Researcher: The target is a bacterial Cupin 2 conserved barrel domain-containing protein, and the sequence shown may be one domain of it. The binder is a nanobody. Residue numbers simply count along each chain as shown, not by an antibody scheme.
Target sequence: MNISEDIGTKLLFENDRVRVWDLALAPGESTGMHRHENDYLYVVIGGGTLRGVSSDGTKREARDMVDGHVQWRDVDGEDVHEAINVGDESWRNIIVELKG
Starting nanobody: QVQLQESGGGLVQAGGSLRLSCAVSGSSVGDYITGWYRQAPGKQREFVASITAYGVLVYRDSVKGRFTISRDNAKNTVYLQMNSLKPEDTAVYYCNANRGPLYARSGGGDYWGQGTQVTVSS

The two are predicted to dock like this:
Amino acid sequence: MNISEDIGTKLLFENDRVRVWDLALAPGESTGMHRHENDYLYVVIGGGTLRGVSSDGTKREARDMVDGHVQWRDVDGEDVHEAINVGDESWRNIIVELKG
Amino acid sequence: QVQLQESGGGLVQAGGSLRLSCAVSGSSVGDYITGWYRQAPGKQREFVASITAYGVLVYRDSVKGRFTISRDNAKNTVYLQMNSLKPEDTAVYYCNANRGPLYARSGGGDYWGQGTQVTVSS
Repeated sequence: MNISEDIGTKLLFENDRVRVWDLALAPGESTGMHRHENDYLYVVIGGGTLRGVSSDGTKREARDMVDGHVQWRDVDGEDVHEAINVGDESWRNIIVELKG
Repeated sequence: QVQLQESGGGLVQAGGSLRLSCAVSGSSVGDYITGWYRQAPGKQREFVASITAYGVLVYRDSVKGRFTISRDNAKNTVYLQMNSLKPEDTAVYYCNANRGPLYARSGGGDYWGQGTQVTVSS
């Protein structure tokens, strides 16, 4: 099965420059492995705790993030990982993917 | 067609243990995020524990240290070992297999078992 190239649960907006996604994860939910090929940022809504897992199974440190936190991510070629809501509350963020 | 069958529920006194099993047919269990959810009467279904395709274990905080999820690929089965059970653990427990919410547009499956009752008496 091909790894998903969707990086959010819902596409909110797209033009020639950007793709904007909503990502929502229930407590304990994982995105599944997915592929980023573009630089992106995300804005945390409400706060919560995520843990990333690389495609080789390496666990990244769980990160507590507050409402309004903005995180930039550079992507060199591609980044394949999953993100897991390891908190007891619903997770939500907005993702802005930069097409080039 | 992927099917999930839970077993191992029952009545147990507080402090006791049960082991739930989820037998998967129609696909390899190792290809999915597989987990356990529970629902008490009148309440929404809530996450309990999961194991990702890559073997990462995730637990609801209230069950950490008491419950252990595991997967046996040879038997195509996922287990939930529940120790130190409390009356608040009483619920119908459901097994779920899915590829994650980012796969909905590419036809990822989301499969549920019928549930098995766990009742913990005080």
How does the starting design sit on the target?

Modeller: Mostly through CDR2 and CDR3. In CDR3, the binder's Leu102 is buried among target residues Ile7, Gly8, Thr9, Thr31 and His34, and its backbone hydrogen-bonds to Ser4. Beside it, Pro101 lies against Thr9, Glu29 and Thr31, the Tyr103 side chain hydrogen-bonds to the backbones of Ser4 and Met33, and Arg105 forms a salt bridge with Asp6. In CDR2, Thr52 hydrogen-bonds to Glu82, Tyr54 rests on Met33 and Ser55, and Val56 and Val58 meet Ile84. Framework residue Phe47 covers Pro27 and Gly28. All of this, structures and outcomes alike, is computed by a prediction model; no experiment has tested it.

Researcher: The first step is P101A, in the middle of CDR3. What happens to the reference?

Modeller: A large predicted gain, so P101A is carried forward. Pro101 touches Thr9, Glu29 and Thr31 through its side chain. Ala101 instead forms backbone-to-backbone hydrogen bonds with Ser30 and Thr31, and neighboring Leu102 adds another with Thr31. Thr52 loses its hydrogen bond to Glu82 and Val58 its contact with Ile84, yet the balance is favorable. A likely reason is that proline is rigid and lacks the backbone hydrogen that alanine has, so alanine lets this stretch pair with the target's loop.

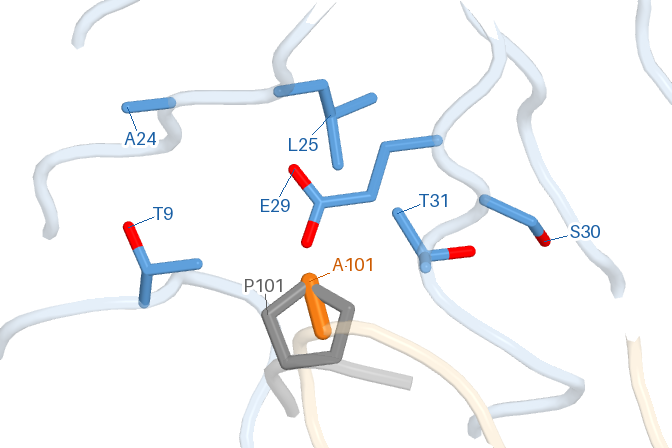
P101A on the binder, with the old side chain in gray, the new one in orange and target residues Thr9, Ala24, Leu25, Glu29, Ser30 and Thr31 in blue. These views use one predicted model apiece and draw its polar contacts as dashes; a bond that most other predictions lack is treated as absent in the text.

Researcher: Next door is Gly100, which lies close to Ser30, Thr31 and Gly32 with only marginal contact. What does G100N do?

Modeller: Computed binding goes down sharply, and the reference keeps its glycine. Asn100 does press against Thr31 and Gly32, but Ala101 loses its backbone hydrogen bond with Thr31, and Arg99 comes away from Met1. Tyr103 also switches its side-chain hydrogen bond from the backbone of Ser4 to that of Asn2. Glycine has no side chain, so the added bulk probably disturbs the backbone pairing beside it.

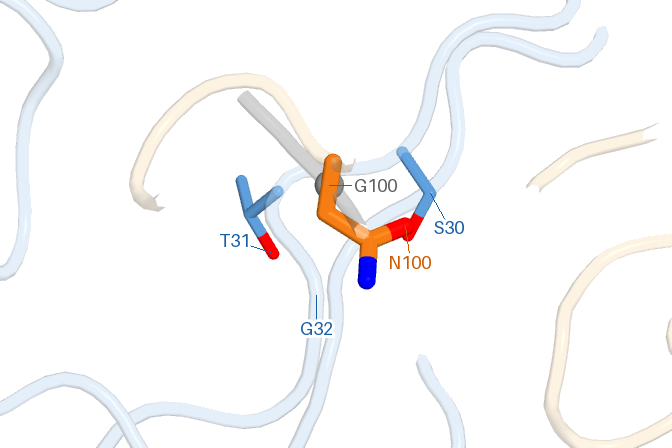
G100N on the binder, beside target residues Ser30, Thr31 and Gly32.

Researcher: The following step pairs two mutations, V56I in CDR2 and R105M in CDR3. How does the pair fare?

Modeller: Predicted binding is weaker, and neither mutation is kept. Ile56 holds Val56's contacts with Lys59 and Ile84 and adds Val53. Met105 still lies against Asp6, and reaches Thr9, but the salt bridge to Asp6 is gone. Losing a positive charge opposite an acidic residue is a plausible cause, though the pair doesn't show how much each mutation contributes.

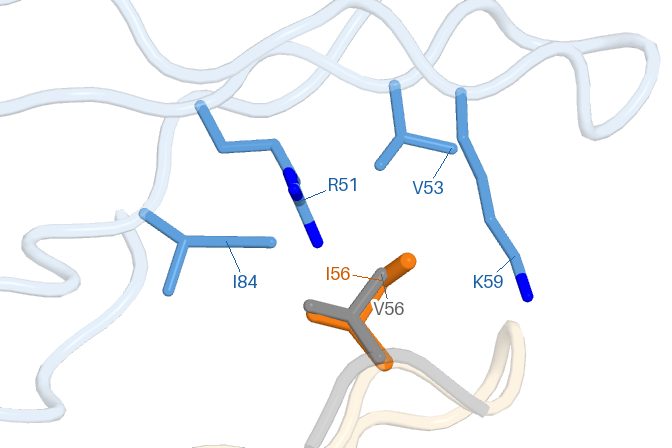
V56I on the binder, near target residues Arg51, Val53, Lys59 and Ile84.

Researcher: Tyr54, in CDR2, now lies against Met33, Val53 and Gly57, with a backbone hydrogen bond to Lys59. What about Y54T?

Modeller: The calculation sees essentially no difference, and the reference stays as it is. Thr54 gives up those contacts and hydrogen-bonds to Glu82 instead. The small polar side chain seems to trade surface contact for one polar interaction, with little net effect.

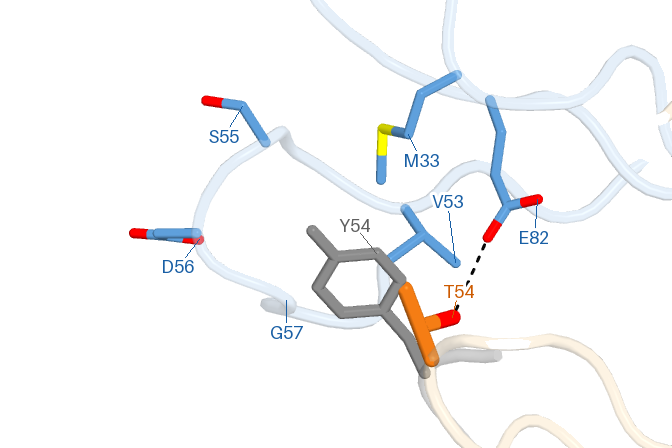
Y54T on the binder, with target residues Met33, Val53, Ser55, Asp56, Gly57 and Glu82.

Researcher: Ser50 is at the start of CDR2, at the edge of Gly28. Does S50D change anything?

Modeller: It is disfavored by the calculation, so Ser50 remains. The contacts don't say why: serine and aspartate both make only slight contact with Gly28, and nothing else in the interface is seen to shift.

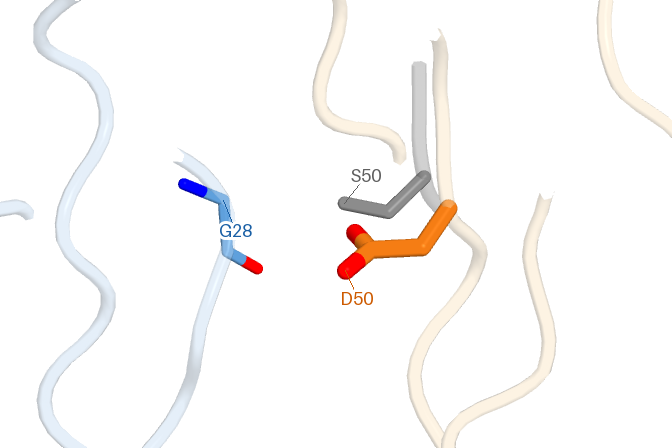
S50D on the binder, next to target residue Gly28.

Researcher: Now another pair, G55D in CDR2 with Y103Q in CDR3. What comes of it?

Modeller: Predicted binding is about level with the reference, which is unchanged. Position 55 sits at the fringe of Lys59 before and after. Tyr103 loses its side-chain hydrogen bonds to the backbones of Ser4 and Met33 and its contact with Ser4 and Gly32, while Gln103 hydrogen-bonds to the backbone of Asn2. Arg99 also leaves Met1. Glutamine is long and polar, which may let it find a substitute partner, but any separate effect of G55D is hidden here.

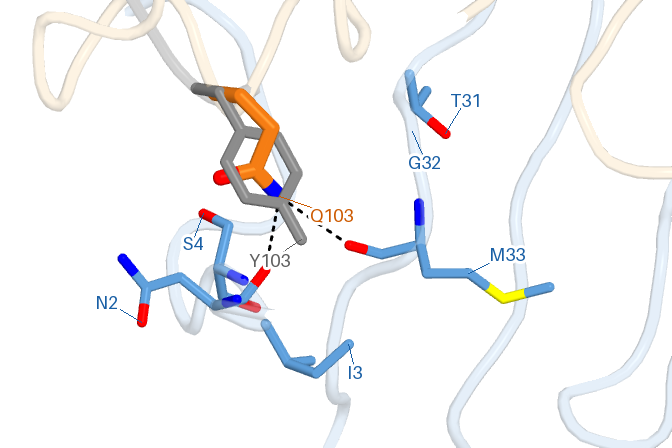
Y103Q on the binder, among target residues Asn2, Ile3, Ser4, Thr31, Gly32 and Met33.

Researcher: What if proline returns at 101 while Arg105 becomes leucine, A101P with R105L?

Modeller: A severe predicted loss; both mutations are dropped. Pro101 regains broad contact with Thr9, Leu25, Glu29 and Thr31, but the backbone hydrogen bonds with Ser30 and Thr31 disappear. Leu105 is only at the margin of Asp6, with no salt bridge. Tyr103 loses its hydrogen bond to the backbone of Met33 as well. The missing backbone pairing and the missing charge could both contribute, and this step can't separate them.

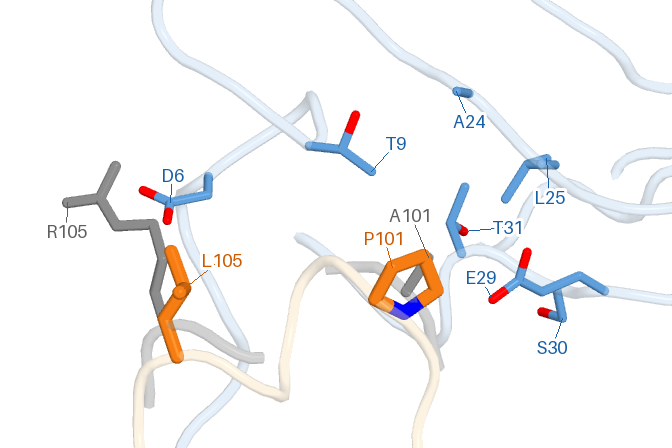
A101P and R105L on the binder, with target residues Asp6, Thr9, Ala24, Leu25, Glu29, Ser30 and Thr31.

Researcher: The next pair is Y59F, at the end of CDR2, and G100T. Tyr59 only grazes Asp88. What is the result?

Modeller: Computed binding falls heavily, and the reference stands. The model can't place either new side chain reliably, so there are no dependable new contacts to read. Threonine puts bulk where glycine had none, which may be the trouble, but Y59F changes at the same time and can't be excluded.

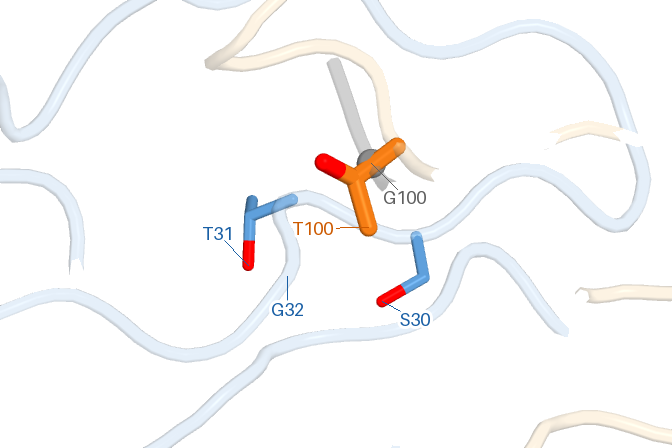
G100T on the binder, beside target residues Ser30, Thr31 and Gly32.

Researcher: Arg105 pairs with the target's Asp6. What happens with R105D?

Modeller: A predicted loss, and arginine is retained. The salt bridge gives way to two negative charges near each other, Asp105 on the binder and Asp6 on the target. Repulsion between them is the simplest explanation.

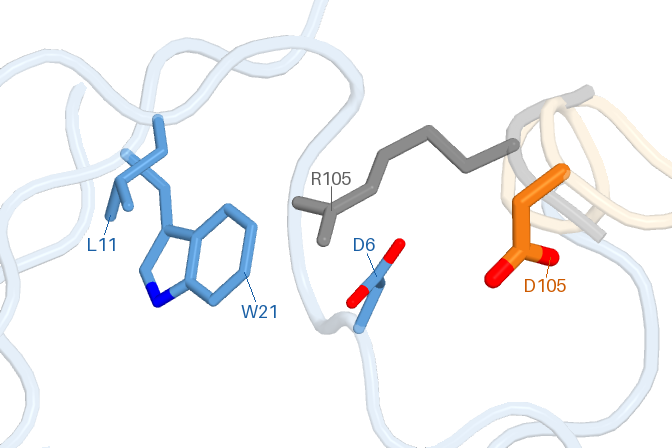
R105D on the binder, with target residues Asp6, Leu11 and Trp21.

Researcher: Back to Gly100, this time alone and with a long, charged side chain: G100K?

Modeller: It is strongly disfavored by the calculation, and Gly100 stays. The lysine has no reliably predicted position, so its contacts can't be described. Its size is the likeliest problem, since the polar asparagine also fares badly here.

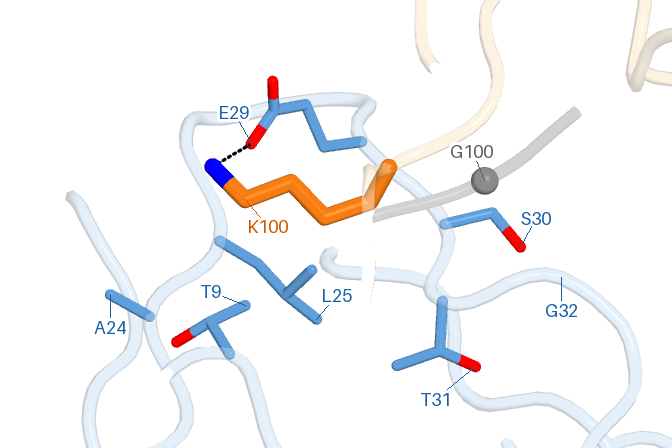
G100K on the binder, near target residues Thr9, Ala24, Leu25, Glu29, Ser30, Thr31 and Gly32.

Researcher: Next is Y103D, with tyrosine still in the reference. How does it compare?

Modeller: Predicted binding is weaker, so Tyr103 is kept. Asp103 makes only a faint contact with Thr31, in place of the hydrogen bonds to the backbones of Ser4 and Met33. The losses spread: Arg105 no longer reaches Asp6, and Arg99 no longer touches Met1. The side chain is probably too short to replace what tyrosine does, and its negative charge may draw Arg105 away.

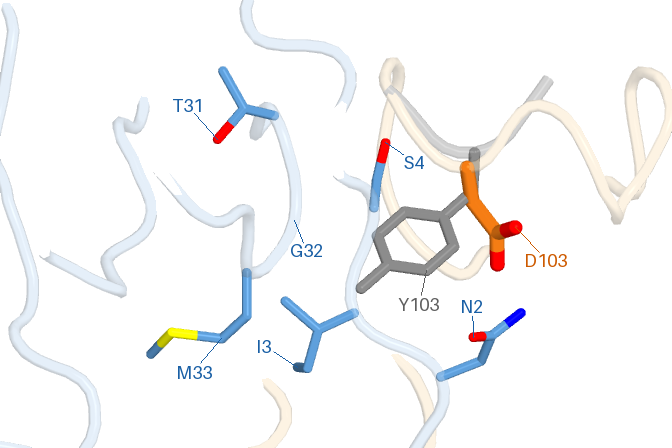
Y103D on the binder, among target residues Asn2, Ile3, Ser4, Thr31, Gly32 and Met33.

Researcher: And with no side chain at all, Y103G?

Modeller: Computed binding goes down again, and the reference is unchanged. Gly103 retains only a slight contact with Thr31. Tyr54 picks up Met1, but Arg99 loses it, and Arg105 sits less closely against Asp6. With no side chain, glycine cannot make tyrosine's side-chain contacts.

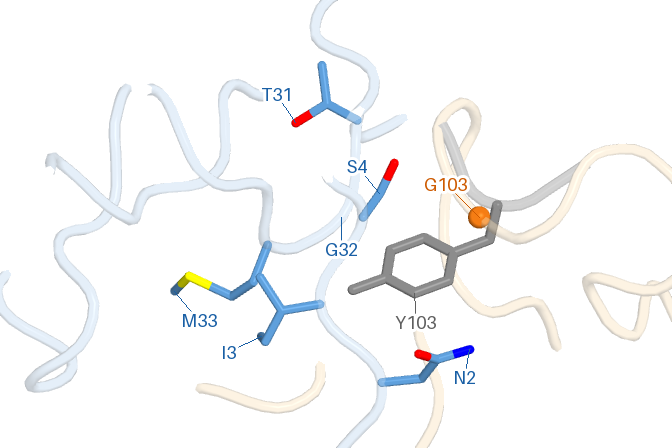
Y103G on the binder, with target residues Asn2, Ile3, Ser4, Thr31, Gly32 and Met33.

Researcher: How about a greasy side chain there, Y103I?

Modeller: Predicted binding holds steady, without a gain to carry forward. Ile103 rests on Asn2 and Ser4 but makes no side-chain hydrogen bonds, and Leu102 loses its backbone hydrogen bond to Ser4. In return, Tyr54 gains contact with Met1 and a side-chain hydrogen bond to the backbone of Ser55. Isoleucine's bulk may offset the lost polar contacts.

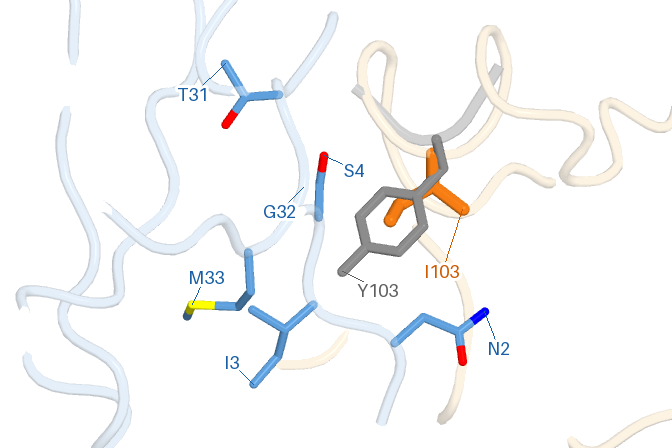
Y103I on the binder, near target residues Asn2, Ile3, Ser4, Thr31, Gly32 and Met33.

Researcher: At 105, what if the positive charge stays but the side chain changes, R105K?

Modeller: No real change is predicted, and the reference keeps arginine. Lys105 preserves the salt bridge with Asp6 while losing some of arginine's surface contact. That fits the idea that charge matters most here.

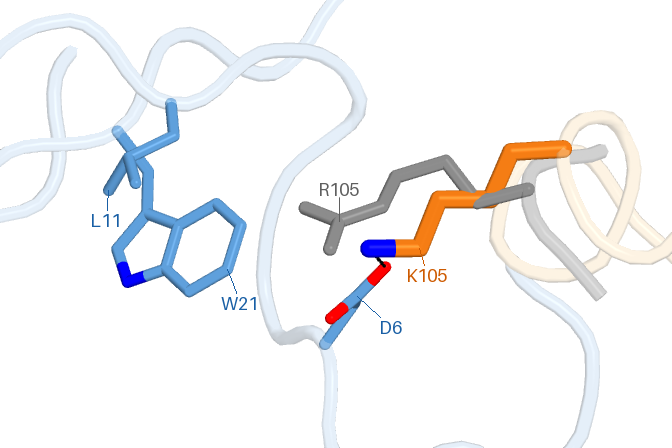
R105K on the binder, beside target residues Asp6, Leu11 and Trp21.

Researcher: One more polar choice at 103 is Y103N. Where does it land?

Modeller: It is a predicted loss, and tyrosine stays. Asn103 keeps a side-chain hydrogen bond to the backbone of Ser4 but loses the one to Met33, along with the contact with Ser4 and Gly32. Arg99 again separates from Met1. Asparagine is shorter than glutamine, so reach may be what it lacks.

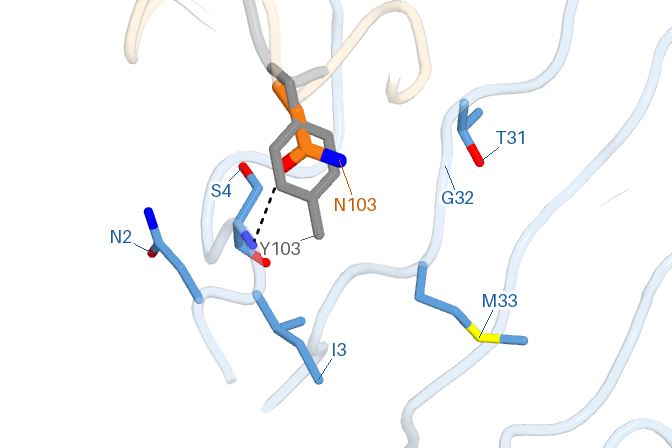
Y103N on the binder, with target residues Asn2, Ile3, Ser4, Thr31, Gly32 and Met33.

Researcher: The next step brings G55D back, now with A104R in CDR3. Ala104 has no steady contact with the target. What does this pair do?

Modeller: Predicted binding is stronger, and both mutations enter the reference. Arg104 forms a salt bridge with the target's Glu29, a contact alanine cannot make. Asp55 still only skims Lys59. The new charge pair is the visible candidate for the gain, but G55D may contribute, and no step tests A104R alone.

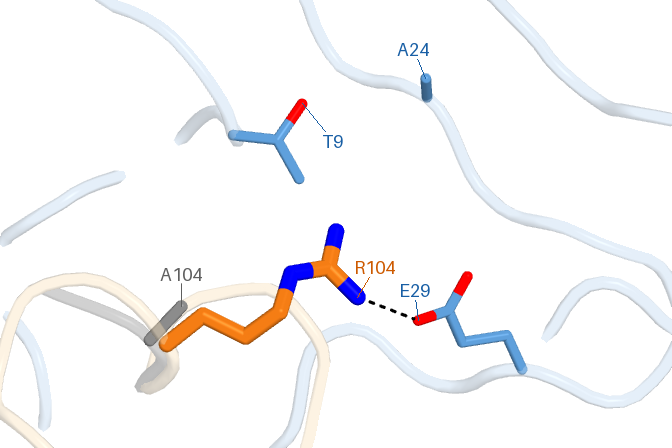
A104R on the binder, with target residues Thr9, Ala24 and Glu29.

Researcher: That is the last step. Which design is best overall?

Modeller: This last reference, which carries P101A, G55D and A104R. It is predicted to bind far better than the starting design, and its modelled interface is confident.
Final design: QVQLQESGGGLVQAGGSLRLSCAVSGSSVGDYITGWYRQAPGKQREFVASITAYDVLVYRDSVKGRFTISRDNAKNTVYLQMNSLKPEDTAVYYCNANRGALYRRSGGGDYWGQGTQVTVSS

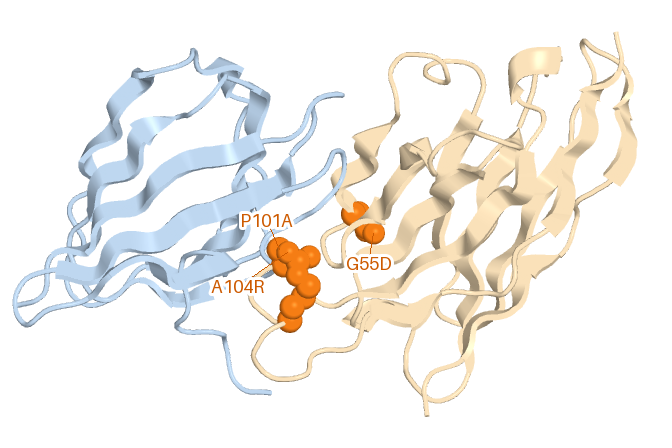
The whole final complex, with the target in pale blue, the binder in pale orange and the side chains that differ from the start as orange spheres.

Researcher: So what does this target want from a binder?

Modeller: The predictions favor a CDR3 that pairs closely with the target's loops. Position 100 should stay glycine: asparagine and lysine each cost a lot alone, and threonine does so alongside Y59F. Position 101 favors alanine over proline, apparently for the backbone hydrogen bonds with Ser30 and Thr31. Leu102 fills the pocket around Ile7, Thr9 and His34, though no step tests it.

Position 103 wants a side chain with some reach. Tyrosine and isoleucine score alike, and glutamine holds up alongside G55D, while aspartate, asparagine and glycine lose. Position 105 wants a positive charge facing Asp6: arginine and lysine are equivalent, aspartate is worse, and methionine and leucine appear only in losing pairs. An arginine at 104 facing Glu29 looks useful, with the credit still shared with G55D.

CDR2 gives looser guidance. Position 54 tolerates tyrosine or threonine, and position 50 disfavors aspartate for reasons the contacts don't reveal. The main things to avoid are bulk at 100, proline at 101, and a negative charge facing Asp6.